# Reading a minibinder interface on a DUF2190 family protein

The binder covers a surface of strands and loops, mostly in the C-terminal part of its target, a bacterial DUF2190 family protein. This surface mixes hydrophobic side chains, small residues and exposed backbone. The binder is an 85-residue minibinder that meets it with an extended N-terminal segment and a sheet rich in aromatic residues.

Target sequence: MAGKTDVFENDIQKLIFWGTAIANIADNAATSPITTLYLSLHTADPTDAAASGQNTNETTYTGYARVGLNRNSGAWNIVGNVVSPLAEIVFGPCTAGTASITHVGIGTAASGAGKLLYSGAITPAIAVGVGVTPRITTASTLTED

Starting binder: KFNFQPDQEPSDPNGDYTFYYYEYYETYEDGKPVYYFYYYYEDKNGDDYEFEFTEYYDEDGNFLSAKIRRRRLSRRERRLLRRRR

Structure prediction before any mutation:
Amino acid sequence: MAGKTDVFENDIQKLIFWGTAIANIADNAATSPITTLYLSLHTADPTDAAASGQNTNETTYTGYARVGLNRNSGAWNIVGNVVSPLAEIVFGPCTAGTASITHVGIGTAASGAGKLLYSGAITPAIAVGVGVTPRITTASTLTED
Amino acid sequence: KFNFQPDQEPSDPNGDYTFYYYEYYETYEDGKPVYYFYYYYEDKNGDDYEFEFTEYYDEDGNFLSAKIRRRRLSRRERRLLRRRR
Repeated sequence: MAGKTDVFENDIQKLIFWGTAIANIADNAATSPITTLYLSLHTADPTDAAASGQNTNETTYTGYARVGLNRNSGAWNIVGNVVSPLAEIVFGPCTAGTASITHVGIGTAASGAGKLLYSGAITPAIAVGVGVTPRITTASTLTED
Repeated sequence: KFNFQPDQEPSDPNGDYTFYYYEYYETYEDGKPVYYFYYYYEDKNGDDYEFEFTEYYDEDGNFLSAKIRRRRLSRRERRLLRRRR
């Protein structure tokens, strides 16, 4: 299912209606909220497993790392209910391995499970082999509806 | 609603490869999208390769599977490919 993960949807409702802080996103801890969101590439829907993290179905091509975007208006354009990146998101070029990148995730950690906040399918899937640089363009949008 | 817009481009990762041609085709088989990607590169030993990537979708546009093949090009294929540049 494209969009917010079920866990994050629940978090938002609790934040709003119960006043429950969301760790790293909306809390007052000394090391929180985080200042960077991380985009990830996936070879299958990262929400397919019951215990989904941002590393679920994450690609392993050589050269890959998540891309961090600042959690501010310098990295994200927000107009009404629409969010888009202000700059193209460029992932590391593939130096070995292959992958078919079918989904993008957005989460809280540079690596590992972290918390997956959003995910969505992409079409066509990015065909990754040696010498391919995957990108997510500024035409990408997240719309609250 | 989330609408990620992908792109990709050839690169010269670590300077080890001369990446010089790719093809991208969208077609339909039995009303279902099928995408073909062909990447052509030369490694540091001077050997030329074709990377063929085929992506299959269902009639609703959901990704089903991909078929991936990488093969070394013959001398004849190498000559034909280089003339297309």

All structures and binding effects here are model predictions, and none is an experimental finding. Each mutant makes one substitution in the baseline, the best design so far, and is compared with it.

## Mutant 1: Thr54Ile

Problem: Binder Thr54 lies in the fourth strand and makes no steady target contact. Is predicted binding better after Thr54Ile, or not?

Solution: Better, and Ile54 enters the baseline. It makes no steady contact either. Binder Phe63 gains target Ser100, while binder Pro13 and Phe51 lose target Thr95 and Thr98, respectively. These shifts do not explain the gain, though isoleucine may favor the strand.

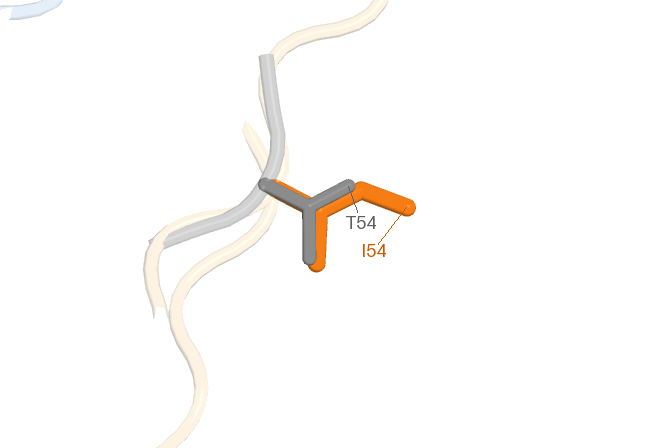
Thr54Ile, with the old side chain gray and the new one orange; target residues, blue in these close-ups, are too distant to appear. Dashes in these pictures mark polar contacts in a single prediction; the text goes by what most predictions agree on, which may be fewer bonds.

## Mutant 2: Phe4Val

Problem: Binder Phe4, in the N-terminal loop, rests against target Val104, Ile106, Ile136 and Ser140. Does Phe4Val make modelled binding tighter, looser or the same?

Solution: Much tighter, so Val4 is carried forward. It keeps target Val104 and Ile136 and trades the other two for Gly120 and Ile122. Binder Gln8 and Glu9 gain hydrogen bonds to target Pro124 and Arg135, respectively. The compact side chain probably fits this hydrophobic patch better and lets the loop settle.

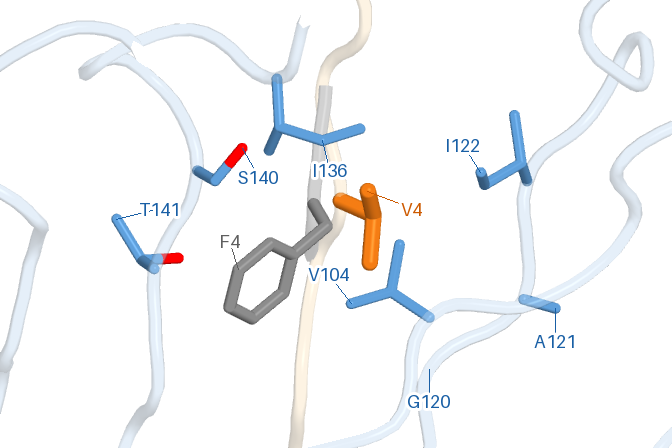
Phe4Val with target Val104, Gly120, Ile122, Ile136 and Ser140.

## Mutant 3: Asp7Tyr

Problem: Binder Asp7, in the same loop, forms a salt bridge and a backbone hydrogen bond with target Arg135, and lies near the like-charged target Glu88. Should Asp7Tyr be expected to bind worse than the baseline?

Solution: Yes, far worse, and the mutant has no reliable pose. Tyrosine cannot form the salt bridge, which apparently matters more than any repulsion from Glu88.

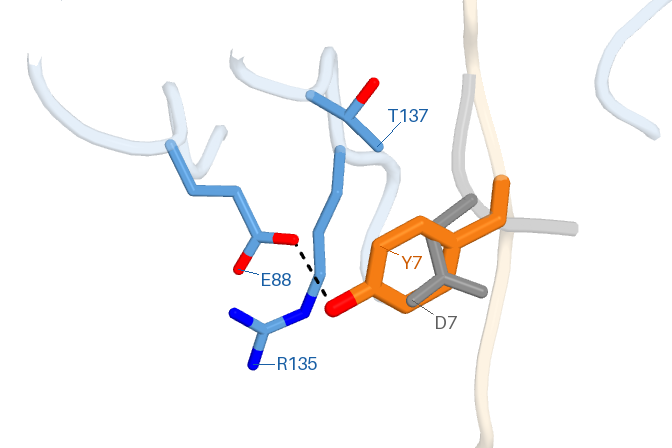
Asp7Tyr with target Glu88, Arg135 and Thr137.

## Mutant 4: Ile68Ser

Problem: Binder Ile68, in the fifth strand, leans on target Thr98. Would discarding Ile68Ser mean missing a better predicted binder?

Solution: Yes, it is predicted to bind better and becomes the baseline. Ser68 only grazes Thr98, but binder Phe51 now reaches target Thr98 and Val128, and binder Phe53 exchanges Val128 for Ala99. Removing bulk may let these rings settle against the target.

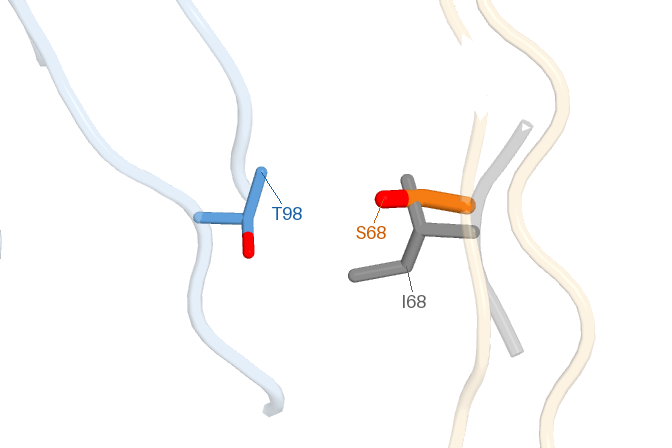
Ile68Ser with target Thr98.

## Mutant 5: Phe2Tyr

Problem: Binder Phe2, in the first strand, nestles among target Val104, Ile106, Ser119, Gly120 and Leu142. Does Phe2Tyr make the binder less sticky in the model?

Solution: Yes, much less, and its placement becomes uncertain. The added hydroxyl probably finds neither room nor a good hydrogen-bond partner in this largely nonpolar site.

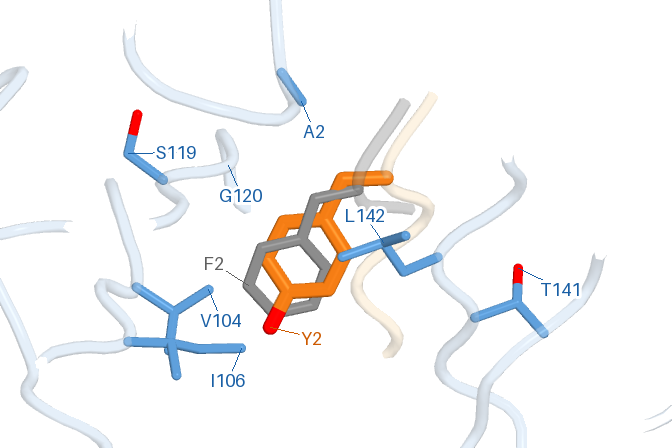
Phe2Tyr with target Val104, Ile106, Ser119, Gly120 and Leu142.

## Mutant 6: Phe37Ala

Problem: Binder Phe37, in the third strand, covers target Pro124 and Ala127. Does Phe37Ala improve predicted binding?

Solution: No, it is far worse, with no dependable pose. A methyl group is probably too short to replace a ring lying across these small, nonpolar residues.

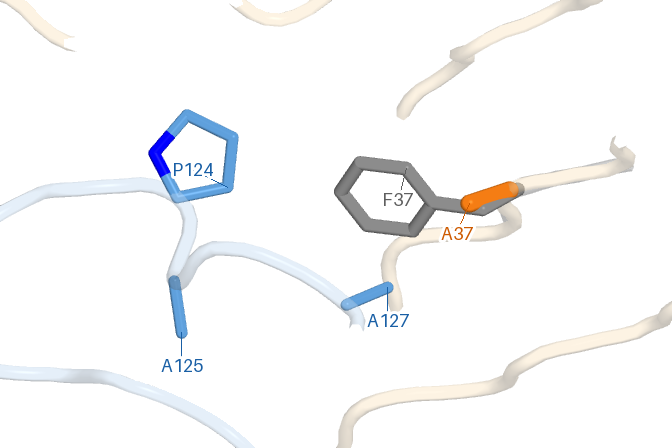
Phe37Ala with target Pro124, Ala125 and Ala127.

## Mutant 7: Phe37Val

Problem: Phe37Val replaces the same ring over target Pro124 and Ala127 with a branched hydrophobic group. What is the computed verdict: tighter, looser or the same?

Solution: Much looser. Val37 makes no steady target contact, and a new hydrogen bond from binder Ser68 to target Thr98 does not compensate. The position seems to need reach as well as hydrophobicity.

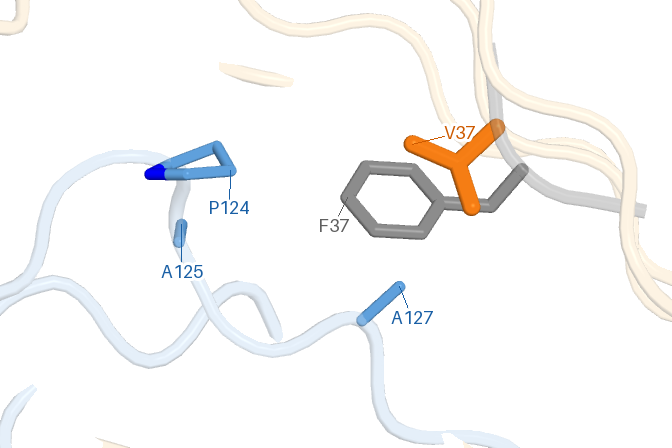
Phe37Val with target Pro124, Ala125 and Ala127.

## Mutant 8: Ser68Val

Problem: Binder Ser68 only brushes target Thr98. Is Ser68Val predicted to bind worse than the baseline?

Solution: Yes, far worse. Valine also scarcely meets Thr98, and the rearrangement seen with serine reverses: binder Phe51 loses target Thr98 and Val128, and binder Phe53 returns from Ala99 to Val128. Valine and isoleucine both branch close to the backbone, which may hinder the neighboring rings.

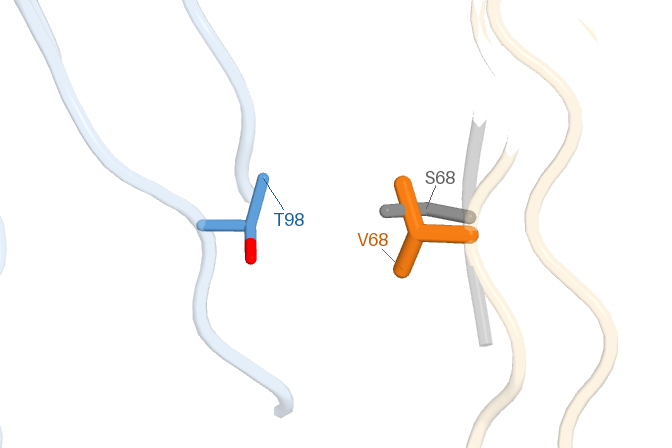
Ser68Val with target Thr98.

## Mutant 9: Val4Phe

Problem: Binder Val4 touches target Val104, Gly120, Ile122 and Ile136. Would leaving out Val4Phe cost us a better predicted binder?

Solution: No, predicted binding declines sharply. Phe4 keeps only Val104 and Gly120, while binder Phe2 loses those same residues and picks up target Tyr118. The ring appears to fit poorly by the two isoleucines and may also crowd its neighbor.

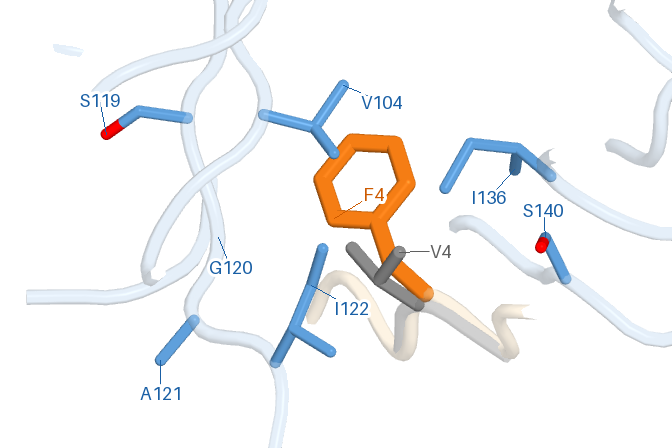
Val4Phe with target Val104, Gly120, Ile122 and Ile136.

## Mutant 10: Glu55Lys

Problem: Binder Glu55, in the fourth strand, lies against target Ala125 and hydrogen-bonds to its backbone. Does Glu55Lys lower the modelled stickiness?

Solution: Yes, greatly, and no trustworthy pose emerges. A carboxylate can accept a hydrogen bond from a backbone NH, whereas lysine's charged amino group only donates. Losing that pairing is a likely cause.

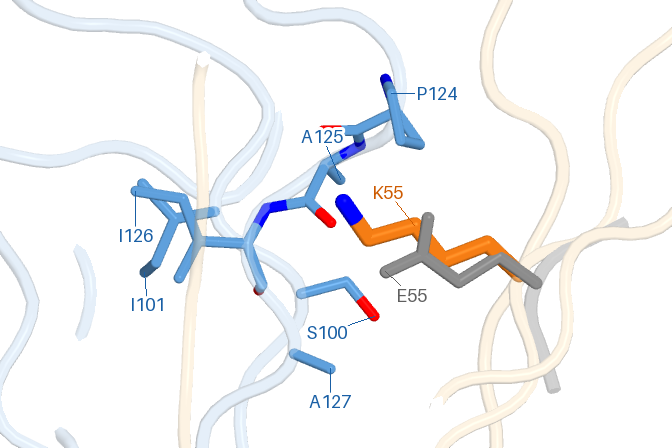
Glu55Lys laid onto the baseline pose, with target Ser100, Pro124, Ala125, Ile126 and Ala127.

## Mutant 11: Glu9Pro

Problem: Binder Glu9, in the N-terminal loop, hydrogen-bonds through its backbone to target Arg135. Is computed binding better after Glu9Pro, or not?

Solution: It is far worse, and the binder cannot be placed with confidence. Proline lacks a backbone NH and restricts the chain. Directly before binder Pro10, it may force the loop out of its binding shape.

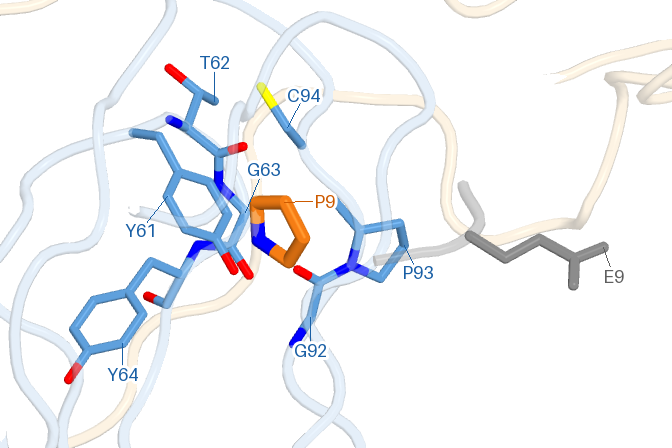
Glu9Pro laid onto the baseline pose, with target Tyr61, Thr62, Gly63, Tyr64, Gly92, Pro93 and Cys94.

## Mutant 12: Phe37Tyr

Problem: Phe37Tyr adds a hydroxyl to the binder ring that covers target Pro124 and Ala127. Is the predicted grip tighter, looser or unchanged?

Solution: Much looser, with no reliable pose. The hydroxyl may clash or be buried without a partner. Together with alanine and valine, this suggests a need for both the size and the nonpolar tip of phenylalanine.

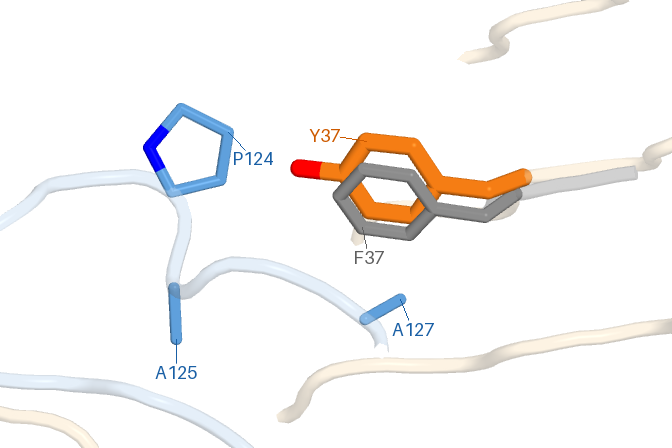
Phe37Tyr laid onto the baseline pose, with target Pro124, Ala125 and Ala127.

## Mutant 13: Phe2Glu

Problem: Binder Phe2 contacts target Val104, Ile106, Ser119, Gly120 and Leu142. Should we expect Phe2Glu to bind worse than the baseline?

Solution: Yes, far worse, and its pose is unresolved. Glutamate presumably gives up the ring's packing while bringing a charge among hydrophobic side chains, where shedding water is costly.

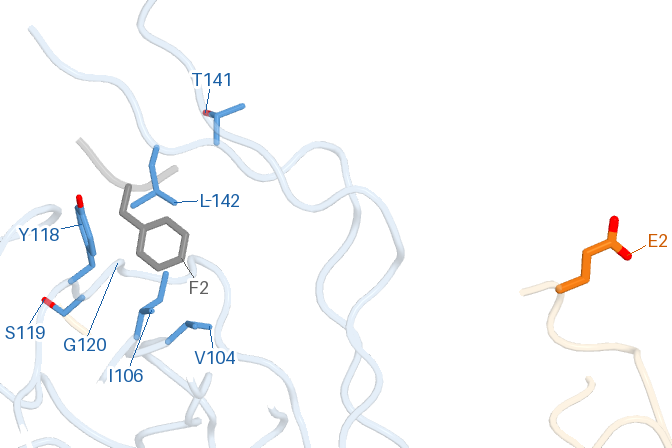
Phe2Glu laid onto the baseline pose, with target Val104, Ile106, Tyr118, Gly120 and Leu142.

## Mutant 14: Gln8Phe

Problem: Binder Gln8, in the N-terminal loop, hydrogen-bonds to the backbone of target Pro124. Would dropping Gln8Phe mean missing a better predicted binder?

Solution: Yes, predicted binding improves, and Phe8 joins the baseline. The hydrogen bond goes, but the ring lies against target Pro124 and Ile126. Covering these nonpolar side chains is probably worth more than a polar bond for which water competes.

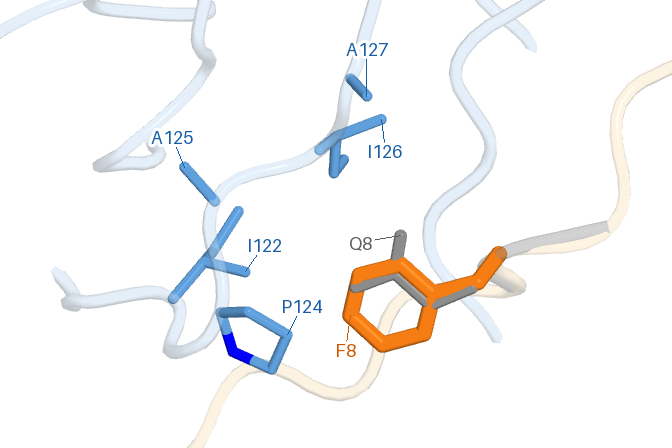
Gln8Phe with target Ile122, Pro124, Ala125, Ile126 and Ala127.

## Mutant 15: Pro10Tyr

Problem: Binder Pro10, further along the loop, makes only glancing contact with target Val132 and Arg135. Is the binder predicted to be less sticky with Pro10Tyr?

Solution: Yes, much less. Tyr10 reaches target Gly131, but the loop rearranges. Binder Phe8 trades target Pro124 for Val132, binder Asp7 loses its packing against Arg135, and binder Glu9 moves its backbone hydrogen bond from Arg135 to Thr133 while packing against Arg135. Proline probably helps by holding its neighbors in position.

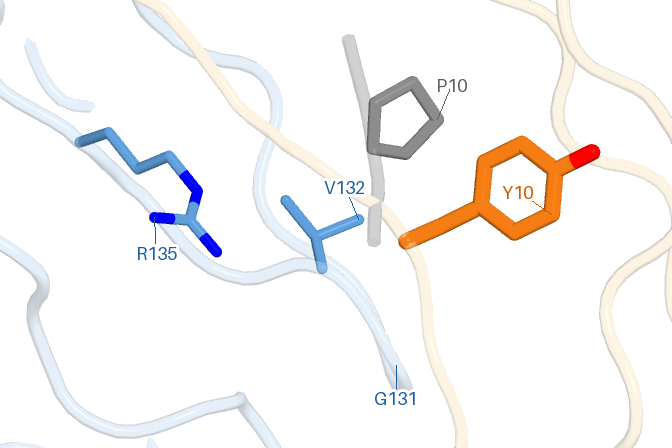
Pro10Tyr with target Gly131, Val132 and Arg135.

## Mutant 16: Val4Phe

Problem: In the baseline that now carries Phe8, binder Val4 still touches target Val104, Gly120, Ile122 and Ile136. Does Val4Phe improve modelled binding in this setting?

Solution: No, it is again far worse. Phe4 misses Ile122 and Ile136 as before. This time binder Phe2 keeps its contacts and adds target Ala2, so poor fit at position 4 itself is the likelier common cause.

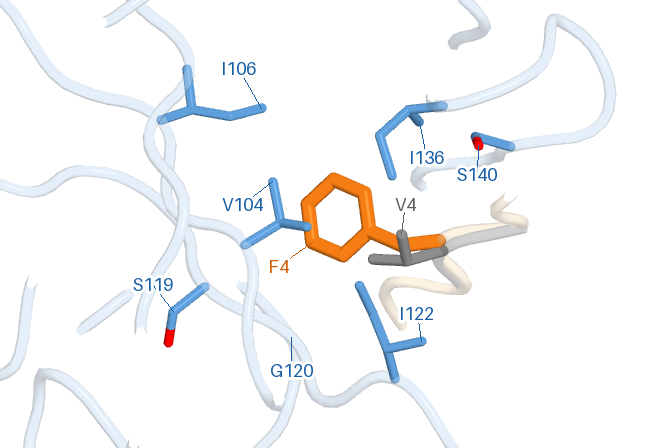
Val4Phe with target Val104, Ile106, Gly120, Ile122 and Ile136.

## Mutant 17: Pro6Val

Problem: Binder Pro6, in the N-terminal loop, sits against target Ile122 and Ile126. With Pro6Val, is computed binding tighter, looser or the same?

Solution: Much looser, and the pose is uncertain. Valine is similar in size and also nonpolar, so proline's ring shape and backbone constraint are probably what matter.

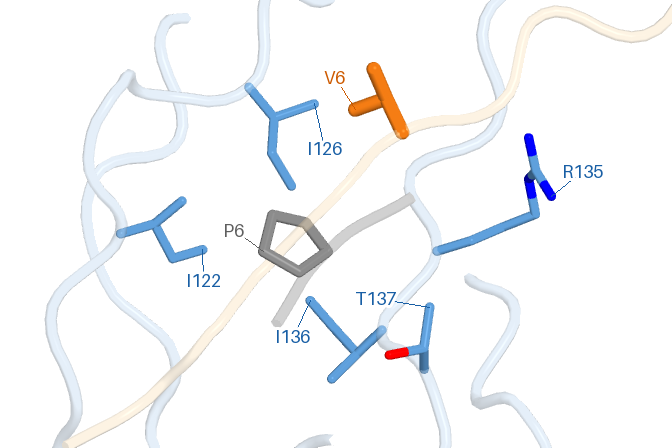
Pro6Val laid onto the baseline pose, with target Ile122, Ile126, Arg135, Ile136 and Thr137.

## Mutant 18: Phe2Trp

Problem: Binder Phe2 shares a backbone hydrogen bond with target Ala2 and packs among Val104, Ile106, Ser119, Gly120 and Leu142. Is Phe2Trp expected to bind worse than the baseline?

Solution: Yes, far worse, with no dependable pose. The double ring is probably too large. With tyrosine and glutamate also faring poorly, the site appears selective for both size and nonpolar character.

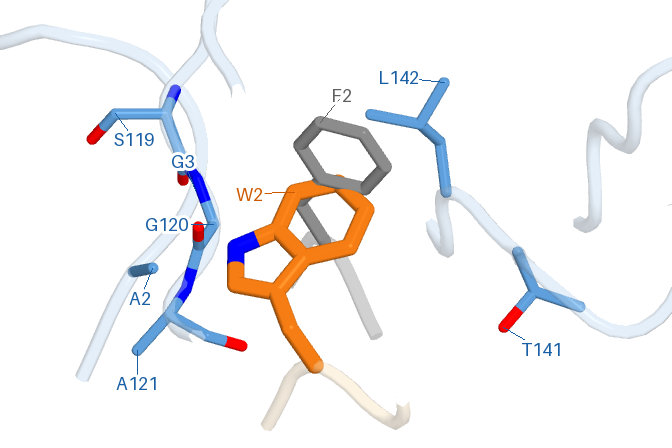
Phe2Trp laid onto the baseline pose, with target Ala2, Gly3, Ser119, Gly120 and Leu142.

## The best design

Mutant 14 is the best overall, carrying Phe4Val, Gln8Phe, Thr54Ile and Ile68Ser. It is predicted to bind far better than the starting design, and its interface is modelled with confidence.

Final binder: KFNVQPDFEPSDPNGDYTFYYYEYYETYEDGKPVYYFYYYYEDKNGDDYEFEFIEYYDEDGNFLSAKSRRRRLSRRERRLLRRRR

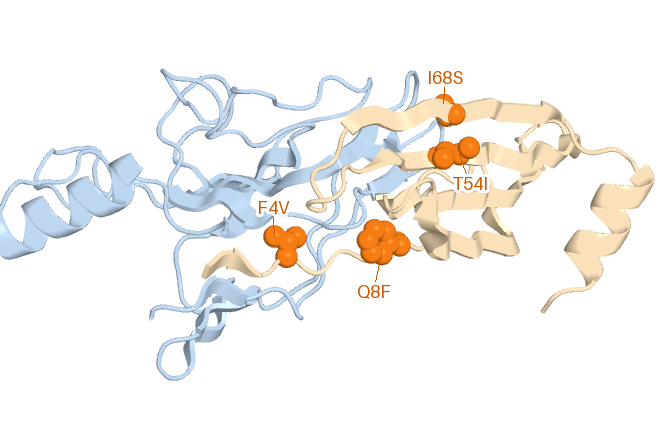
The final complex, with the target pale blue, the binder pale orange and the side chains that differ from the start as orange spheres.

## What this target wants

The predictions favor an extended binder segment whose backbone, at positions 1, 3, 5, 7 and 11, pairs with target Thr143, Thr141, Thr137, Arg135 and Thr133, respectively. Along it, they favor closely fitted nonpolar side chains: Phe2 by target Val104, Ile106 and Leu142, a compact Val4 by Ile122 and Ile136, and Pro6 and Phe8 against Ile126. Binder Asp7 supplies a negative charge for target Arg135, and Pro10 appears to shape the loop.

On the binder's sheet, they favor Phe37 over target Pro124 and Ala127, Glu55 as a hydrogen-bond partner for the Ala125 backbone, and a small Ser68 that may leave room for Phe51 and Phe53. Ile54 is favored for reasons the contacts leave unclear.

The models argue against polar or larger groups at binder position 2, phenylalanine at 4, smaller or hydroxyl-bearing side chains at 37, and branched bulk at 68. They also disfavor replacing the acids at 7 and 55, removing the prolines at 6 and 10, or adding one at 9.